# Swapping residues in an antibody against a clostridial S4 domain protein

An arginine at the end of a run of basic loop residues marked the binding site on the target, an RNA-binding S4 domain-containing protein from Clostridia. The binder was an antibody Fv, numbered here sequentially along each chain. Nothing was tested at the bench: every structure and every effect on binding was a computed prediction.

Target sequence: MKEVKINTDYITLDQFLKYVGIAETGGKGKQMILDGLVKVNGNIELKRGKKLRSGDIVVVNGHEFIIL

Starting Fv: VH: EVQLVQSGAEVKKPGASVKVSCKASGYTFTTFNMHWVRQAPGQGLEWIGGIYLVYLYPVYRRKFQGRVTMTADTSTSTVYMELSSLRSEDTAVYYCARRQGSEGLGVWGQGTLVTVSS VL: DVQVTQSPSSLSASVGDRVTITCRSSQSTKDPDVDDDLSWYLHKPGKAPQLLIYEADKRASGVPDRFSGSGSGTDFTLTISSLQPEDFATYYCMQDYDGRLTFGQGTKVEIK

A model of the two together, with the target as the first chain:
Amino acid sequence: MKEVKINTDYITLDQFLKYVGIAETGGKGKQMILDGLVKVNGNIELKRGKKLRSGDIVVVNGHEFIIL
Amino acid sequence: EVQLVQSGAEVKKPGASVKVSCKASGYTFTTFNMHWVRQAPGQGLEWIGGIYLVYLYPVYRRKFQGRVTMTADTSTSTVYMELSSLRSEDTAVYYCARRQGSEGLGVWGQGTLVTVSS
Amino acid sequence: DVQVTQSPSSLSASVGDRVTITCRSSQSTKDPDVDDDLSWYLHKPGKAPQLLIYEADKRASGVPDRFSGSGSGTDFTLTISSLQPEDFATYYCMQDYDGRLTFGQGTKVEIK
């Protein structure tokens, strides 16, 4: 599980996927989310604007991230 | 099992300070942010502030700015809320509550009654 | 500061009734792709508050399916489809705006 610190109260899911290098662009991140390829806290997340906060767990492409 | 256990009830005089503790167990303490919420008799729930535990950075409701201090001791997995210059209207049950990421305030302490009386 | 107003302030109901509580916030998300950070809590005297609904419409773990949330933007609703004896309590909505939390004033649900 990779730990990802954020300097803000939250990061949106599409911004997160770009931030950690899973998606090259926000548009590619959005497509992955809409295709059901991303889980947040064990559930498929379809909203690209899902706010991720300290303690949230993101699973995508076999990578597991925790927001700090 | 995730638990938040608060310190016991306090009786204080006007003008004094109170420091309430909240000990966390069953999870990695710095993973989640901690908030403090109170309820005065006959009143609703009122947010006081919170502390971002990765950075040990507090955020206070403006009404309490200057009277409240929130701190944490990571070695004991304990957060503290200190409220100074107490008035009778500060009589309330004080709760700590863990922010469960995007899932709101999902874990609560048992509450600490603080009574301010002359 | 964000203002959050609940309606009604109190209501009387019988077991089996459908109950609807509304919550209006002075601050909304304008982007339809961004989460509504609005949650609902149940509170009984002598007990800690209990999370019921988060992100406007998602049930917290262990919460019975008679509780549902709806709404977006500034207007939100908690519905109890068939009121049970354990549901007589005070209900609060709460909005998180920029890391600052604001509770509604509460709605007391009393036995008729």

That arginine, target Arg53, formed salt bridges with light-chain Asp37 and Asp96. The light chain also faced the target's basic loop from Lys47 to Lys51, while the heavy chain lay against the strands carrying Lys5, Gly55 and Leu68. Each round was compared with the best design so far, called the reference.

## Round 1: light-chain Lys58→Val

Light-chain Lys58, in CDR-L2, formed a salt bridge with target Glu45 but sat near the like charge of Lys50. When it was swapped for valine, predicted binding went down. The variant could not be placed reliably on the target, so any reason is tentative, but the salt bridge may have outweighed the repulsion. Lysine stayed.

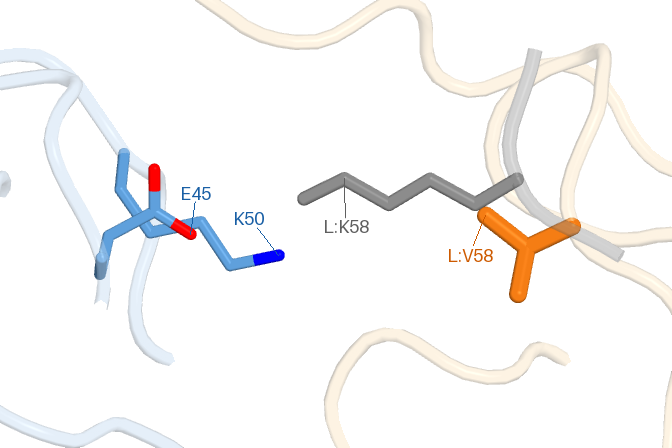
Light-chain Lys58→Val beside target Glu45 and Lys50, with the old side chain gray, the new one orange and target residues blue. The close-ups each come from a single predicted structure, whose polar contacts are dashed; the text follows the consensus of the predictions, so the two can differ.

## Round 2: light-chain Asp35→Thr

In CDR-L1, light-chain Asp35 paired with target Lys47, rested against Lys50 and hydrogen-bonded to the Lys51 backbone. The threonine variant's predicted binding was stronger, and it became the reference. Thr35 kept the contact with Lys50 and made a backbone-to-backbone hydrogen bond with target Gly49. A small neutral residue probably fitted the loop's main chain better, even at the cost of a salt bridge.

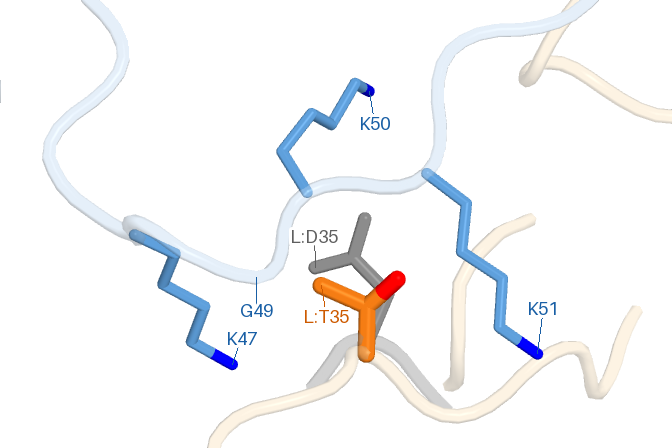
Light-chain Asp35→Thr with target Lys47, Gly49, Lys50 and Lys51.

## Round 3: heavy-chain Thr31→Ile and Glu103→Gln, light-chain Thr35→Asp

Heavy-chain Thr31 (CDR-H1) shared a backbone hydrogen bond with target Gly55, heavy-chain Glu103 (CDR-H3) grazed Asn41, and light-chain Thr35 held Gly49 and Lys50. Together, the three swaps were predicted to be unfavorable, and none was kept.

Ile31 leaned on target Ile66, and Gln103 still grazed Asn41. Asp35 lay against target Lys50 and Lys51, forming a salt bridge with the former, but lacked the Gly49 bond. That loss agreed with round 2, although the three effects could not be separated.

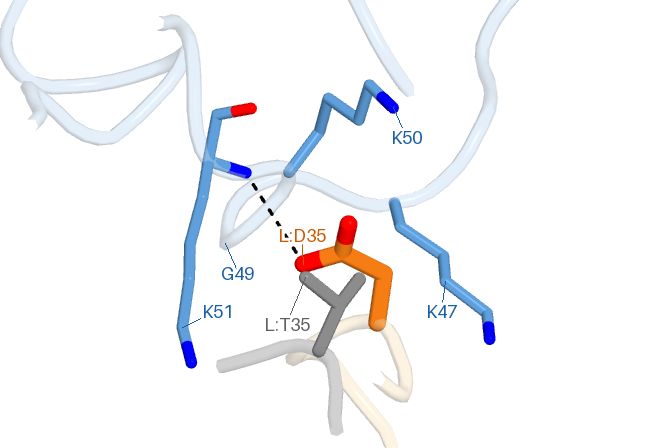
Light-chain Thr35→Asp with target Lys47, Gly49, Lys50 and Lys51.

## Round 4: heavy-chain Glu103→Leu

Heavy-chain Glu103 made only glancing contact with target Asn41. With leucine in its place, predicted binding fell sharply, and glutamate was retained. No dependable bound structure emerged, and so slight a contact did not explain the loss. The acid may have supported the shape of CDR-H3 or complemented the site's positive charge.

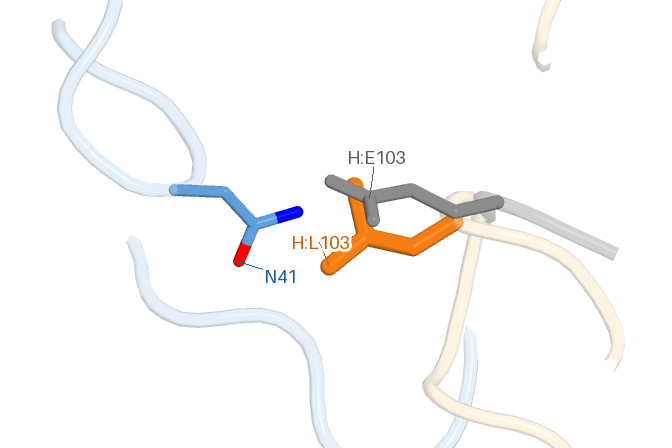
Heavy-chain Glu103→Leu near target Asn41.

## Round 5: light-chain Lys58→Tyr

Light-chain Lys58, still paired with target Glu45 and close to Lys50, was swapped for tyrosine. This variant's modelled binding was weaker than that of the reference, which stood. Tyr58 only brushed target Lys47, and light-chain Asp37 lost a salt bridge with target Lys51. Neither valine nor tyrosine could stand in for lysine, suggesting that its charge mattered.

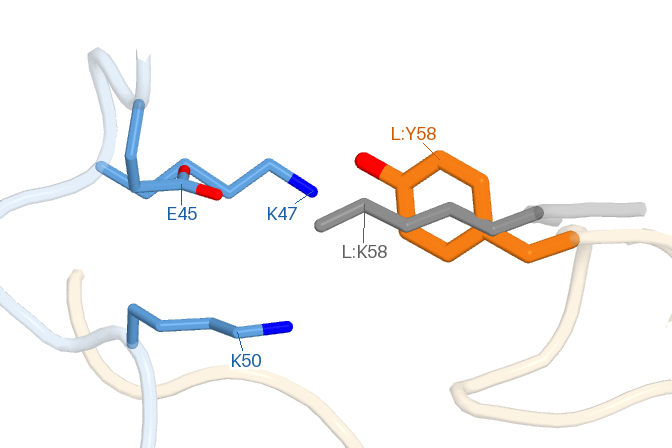
Light-chain Lys58→Tyr with target Glu45, Lys47 and Lys50.

## Round 6: heavy-chain Ser102→Arg

Heavy-chain Ser102, in CDR-H3, hydrogen-bonded to target Lys50 and Asp56, and its backbone also bonded to Asp56. The arginine swap was computed to be strongly unfavorable and was dropped. The variant's position on the target was uncertain. Probably a long cation could neither fit the serine's space nor replace its hydroxyl beside a lysine.

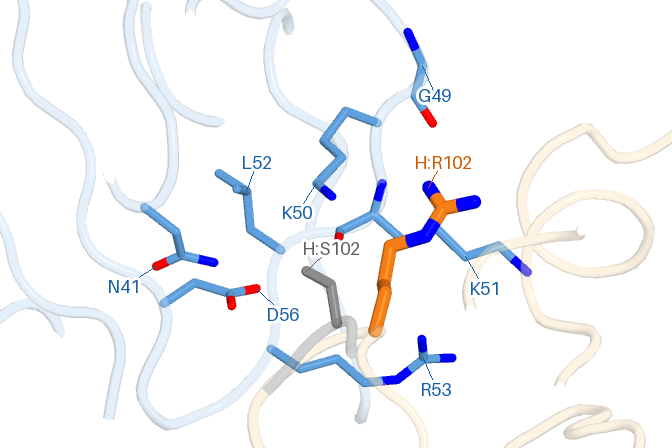
Heavy-chain Ser102→Arg, laid onto the reference's pose, among target residues including Lys50, Arg53 and Asp56.

## Round 7: heavy-chain Tyr55→Leu

In CDR-H2, heavy-chain Tyr55 lay against target Ile6 and hydrogen-bonded to its backbone. When leucine replaced it, predicted binding stayed about level, and the reference kept tyrosine. Leu55 made no persistent contact with the target, which suggested that the tyrosine's interactions contributed little on balance.

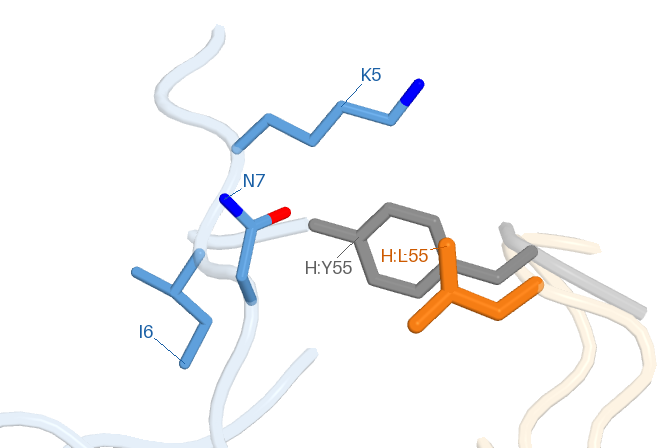
Heavy-chain Tyr55→Leu with target Lys5, Ile6 and Asn7.

## Round 8: heavy-chain Arg99→Asp

Heavy-chain Arg99, in CDR-H3, pressed against target Arg53 despite their shared charge. The aspartate variant's predicted binding was far weaker than the reference's, so arginine remained. No trustworthy complex was obtained. Arginines can stack through their flat guanidinium groups, and a short acid may have lost that packing while adding negative charge near the light-chain aspartates already holding Arg53.

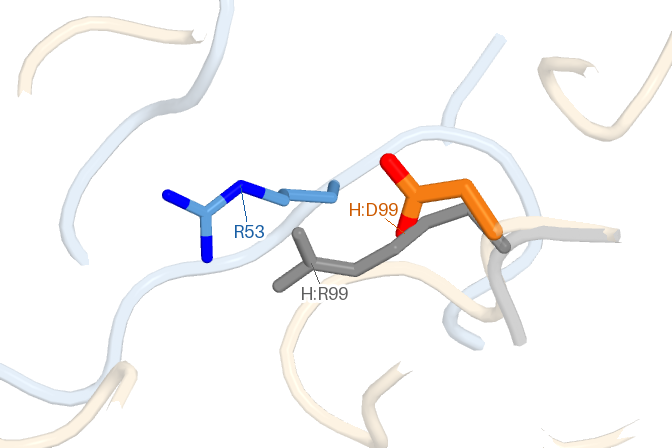
Heavy-chain Arg99→Asp, laid onto the reference's pose, beside target Arg53.

## Round 9: heavy-chain Thr31→Ile

Heavy-chain Thr31, bonded through its backbone to target Gly55, was now swapped alone. Isoleucine had essentially no predicted effect and was not carried forward. It preserved the bond and added packing against target Ile66. The useful interaction here seemed to belong to the main chain, which either residue could supply.

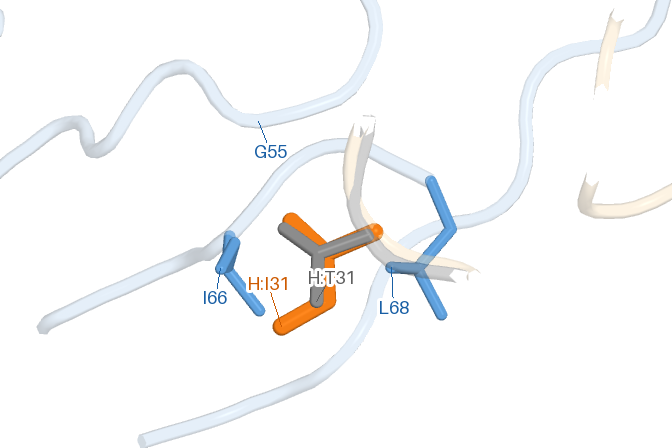
Heavy-chain Thr31→Ile with target Gly55, Ile66 and Leu68.

## Round 10: light-chain Thr35→Ser

Light-chain Thr35 touched target Lys50 and shared a backbone bond with Gly49. When it was trimmed to serine, expected binding held about steady, and threonine stayed. Ser35 kept the Gly49 bond and traded the Lys50 packing for a hydrogen bond to the Lys51 backbone. Threonine's methyl group therefore appeared dispensable.

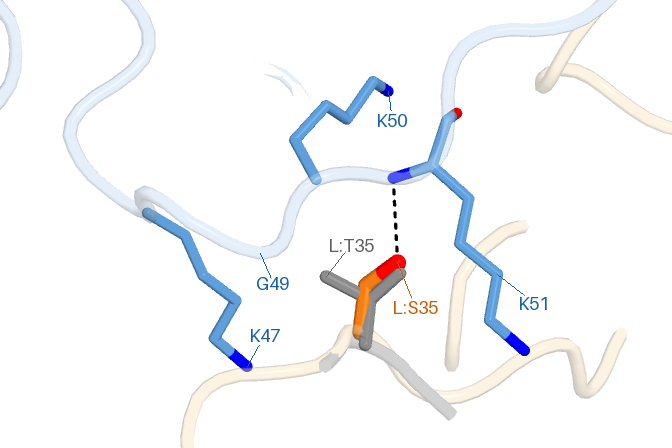
Light-chain Thr35→Ser with target Lys47, Gly49, Lys50 and Lys51.

## Round 11: heavy-chain Tyr52→Lys

Heavy-chain Tyr52, in CDR-H2, hydrogen-bonded to target Asp9. The lysine variant's predicted binding was far stronger, making it the new reference.

Lys52 hydrogen-bonded to target Ser54 and to the backbones of Ile6 and Leu68. Nearby, heavy-chain Thr31 gained contact with target Leu68, while heavy-chain Tyr55 settled against target Lys5 and gave up its bond to Ile6. A flexible side chain ending in an ammonium group can donate several hydrogen bonds, and here it probably gained by engaging three separate stretches of the target at once.

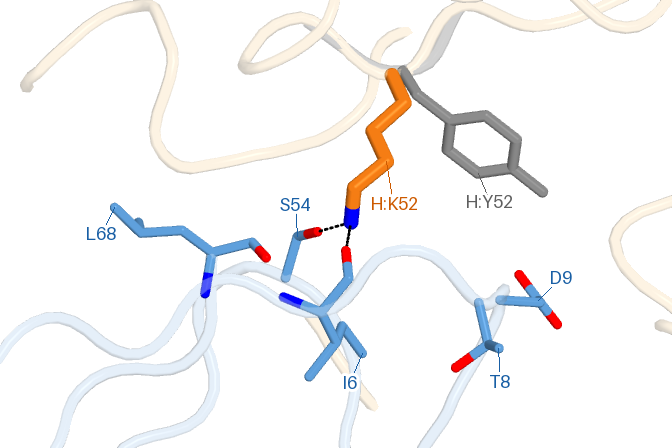
Heavy-chain Tyr52→Lys with target Ile6, Asp9, Ser54 and Leu68.

## Round 12: heavy-chain Asn33→Pro and Lys52→Asn, light-chain Thr35→Ser

Heavy-chain Asn33 (CDR-H1) skimmed target Ser54, and heavy-chain Lys52 made its three hydrogen bonds. Light-chain Thr35 now lay against target Lys47 and Lys50 and bonded to the Gly49 and Lys51 backbones. The combined swaps were predicted to be highly unfavorable and were discarded.

Pro33 rested on target Ser54, which Asn52 scarcely reached, and Ser35 kept only its hydrogen bonds. Heavy-chain Thr31 lost contact with target Leu68. Serine had been tolerated in round 10, so the missing lysine bonds or proline's rigid backbone were likelier causes, though neither was isolated.

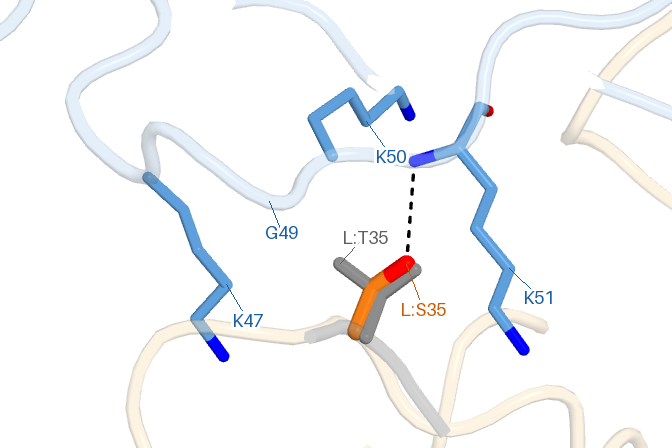
Light-chain Thr35→Ser beside target Lys47, Gly49, Lys50 and Lys51.

## Round 13: heavy-chain Gly101→Ser

Heavy-chain Gly101, in CDR-H3, made a backbone-to-backbone hydrogen bond with target Ser54. With serine there, predicted binding declined, and glycine was kept. Ser101 contacted target Gly55 and Asp56 and hydrogen-bonded to the latter, but the Ser54 bond disappeared. Heavy-chain Thr31 also lost target Leu68, and heavy-chain Lys52 its bond to Ile6. Even a small side chain apparently shifted the neighboring loops.

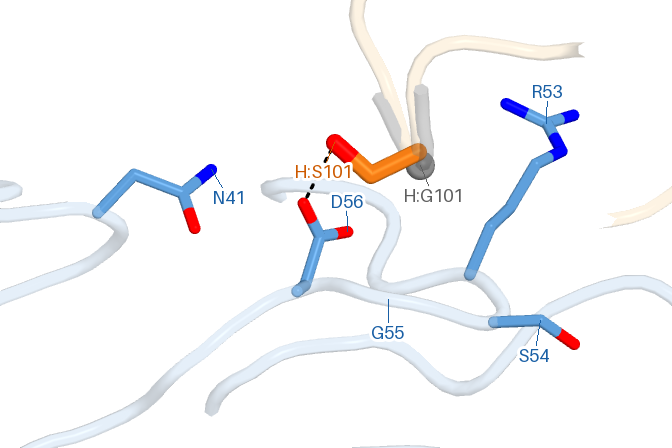
Heavy-chain Gly101→Ser with target Ser54, Gly55 and Asp56.

## Round 14: heavy-chain Val54→Asp

In CDR-H2, heavy-chain Val54 nestled against target Lys5 and Leu68. The aspartate variant's computed binding was weaker, leaving the reference unchanged. Asp54 touched only Leu68 and formed no salt bridge with Lys5. Heavy-chain Lys52 lost its bond to target Ile6, as did light-chain Thr35 to target Lys51. The leucine and the lysine's hydrocarbon stem probably suited a nonpolar partner.

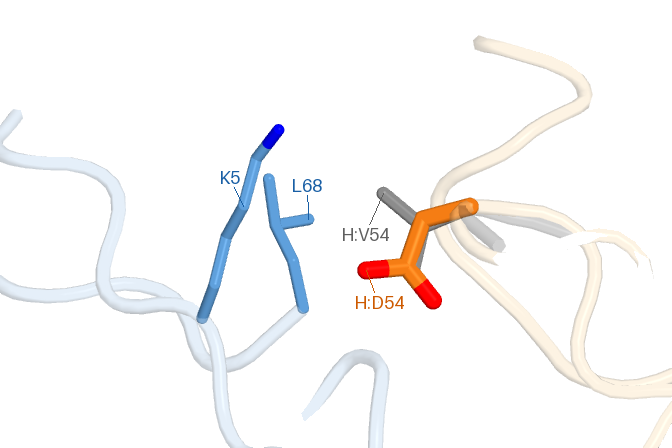
Heavy-chain Val54→Asp with target Lys5 and Leu68.

## Round 15: heavy-chain Tyr57→Arg and Gln100→Asn, light-chain Asp98→Asn

Heavy-chain Tyr57 (CDR-H2) had no lasting target contact, heavy-chain Gln100 (CDR-H3) grazed target Asp56, and light-chain Asp98 (CDR-L3) grazed target Asp9. The set was predicted to be favorable, and all three swaps entered the reference.

Arg57 hydrogen-bonded to the backbone of target Asn7, while both asparagines kept the same marginal contacts. The new bond may have helped, as may the removal of an acid near Asp9, but no single swap could be credited.

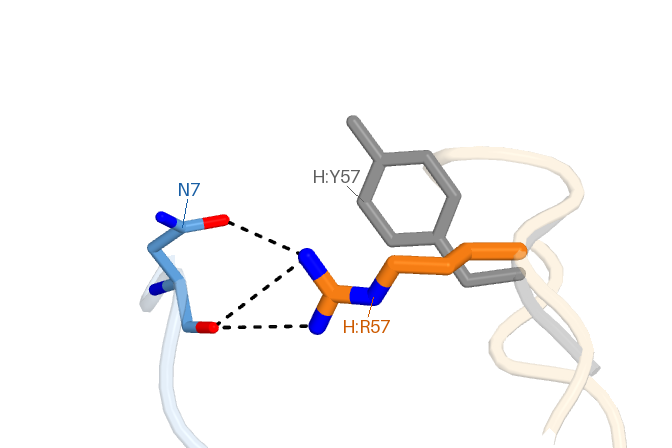
Heavy-chain Tyr57→Arg beside target Asn7.

## The resulting design and what the target wants

The round 15 variant was the best overall, with predicted binding far stronger than the start's and a confidently modelled interface. It carried heavy-chain Tyr52→Lys, Tyr57→Arg and Gln100→Asn, with light-chain Asp35→Thr and Asp98→Asn.

Final Fv: VH: EVQLVQSGAEVKKPGASVKVSCKASGYTFTTFNMHWVRQAPGQGLEWIGGIKLVYLRPVYRRKFQGRVTMTADTSTSTVYMELSSLRSEDTAVYYCARRNGSEGLGVWGQGTLVTVSS VL: DVQVTQSPSSLSASVGDRVTITCRSSQSTKDPDVTDDLSWYLHKPGKAPQLLIYEADKRASGVPDRFSGSGSGTDFTLTISSLQPEDFATYYCMQDYNGRLTFGQGTKVEIK

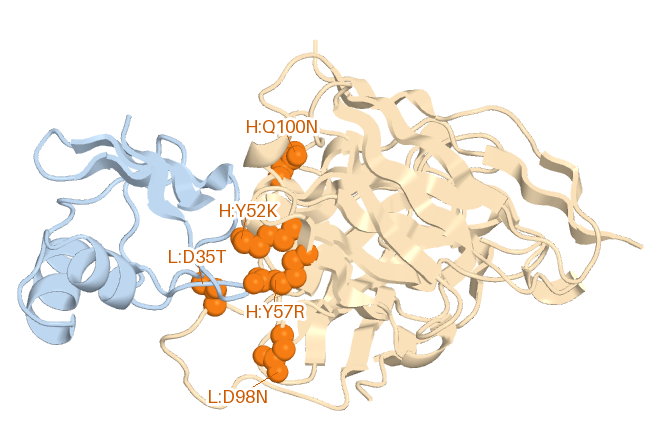
The whole final complex, with the target pale blue, the binder pale orange and side chains that differ from the start as orange spheres.

In the heavy chain, the predictions favored lysine at 52 to reach target Ser54 and nearby backbone, a nonpolar valine at 54, and arginine at 99 against target Arg53. They preferred glycine at 101, serine's small hydroxyl at 102 and glutamate at 103. Positions 31 and 55 tolerated the aliphatic residues tried, and Arg57 was supported only as part of a set.

In the light chain, they favored a small hydroxyl residue at 35 and lysine at 58, although the latter's salt bridge was absent from the final model. Light-chain Asp33, Asp37, Glu55 and Asp96 paired with the target's basic loop but were never varied.

The predictions argued against adding bulk at heavy-chain 101 and 102, and against choosing residues by charge alone. Aspartate at light-chain 35, heavy-chain 54 or heavy-chain 99 faced a positive target residue, yet each time the predictions preferred a side chain that offered packing or backbone hydrogen bonds.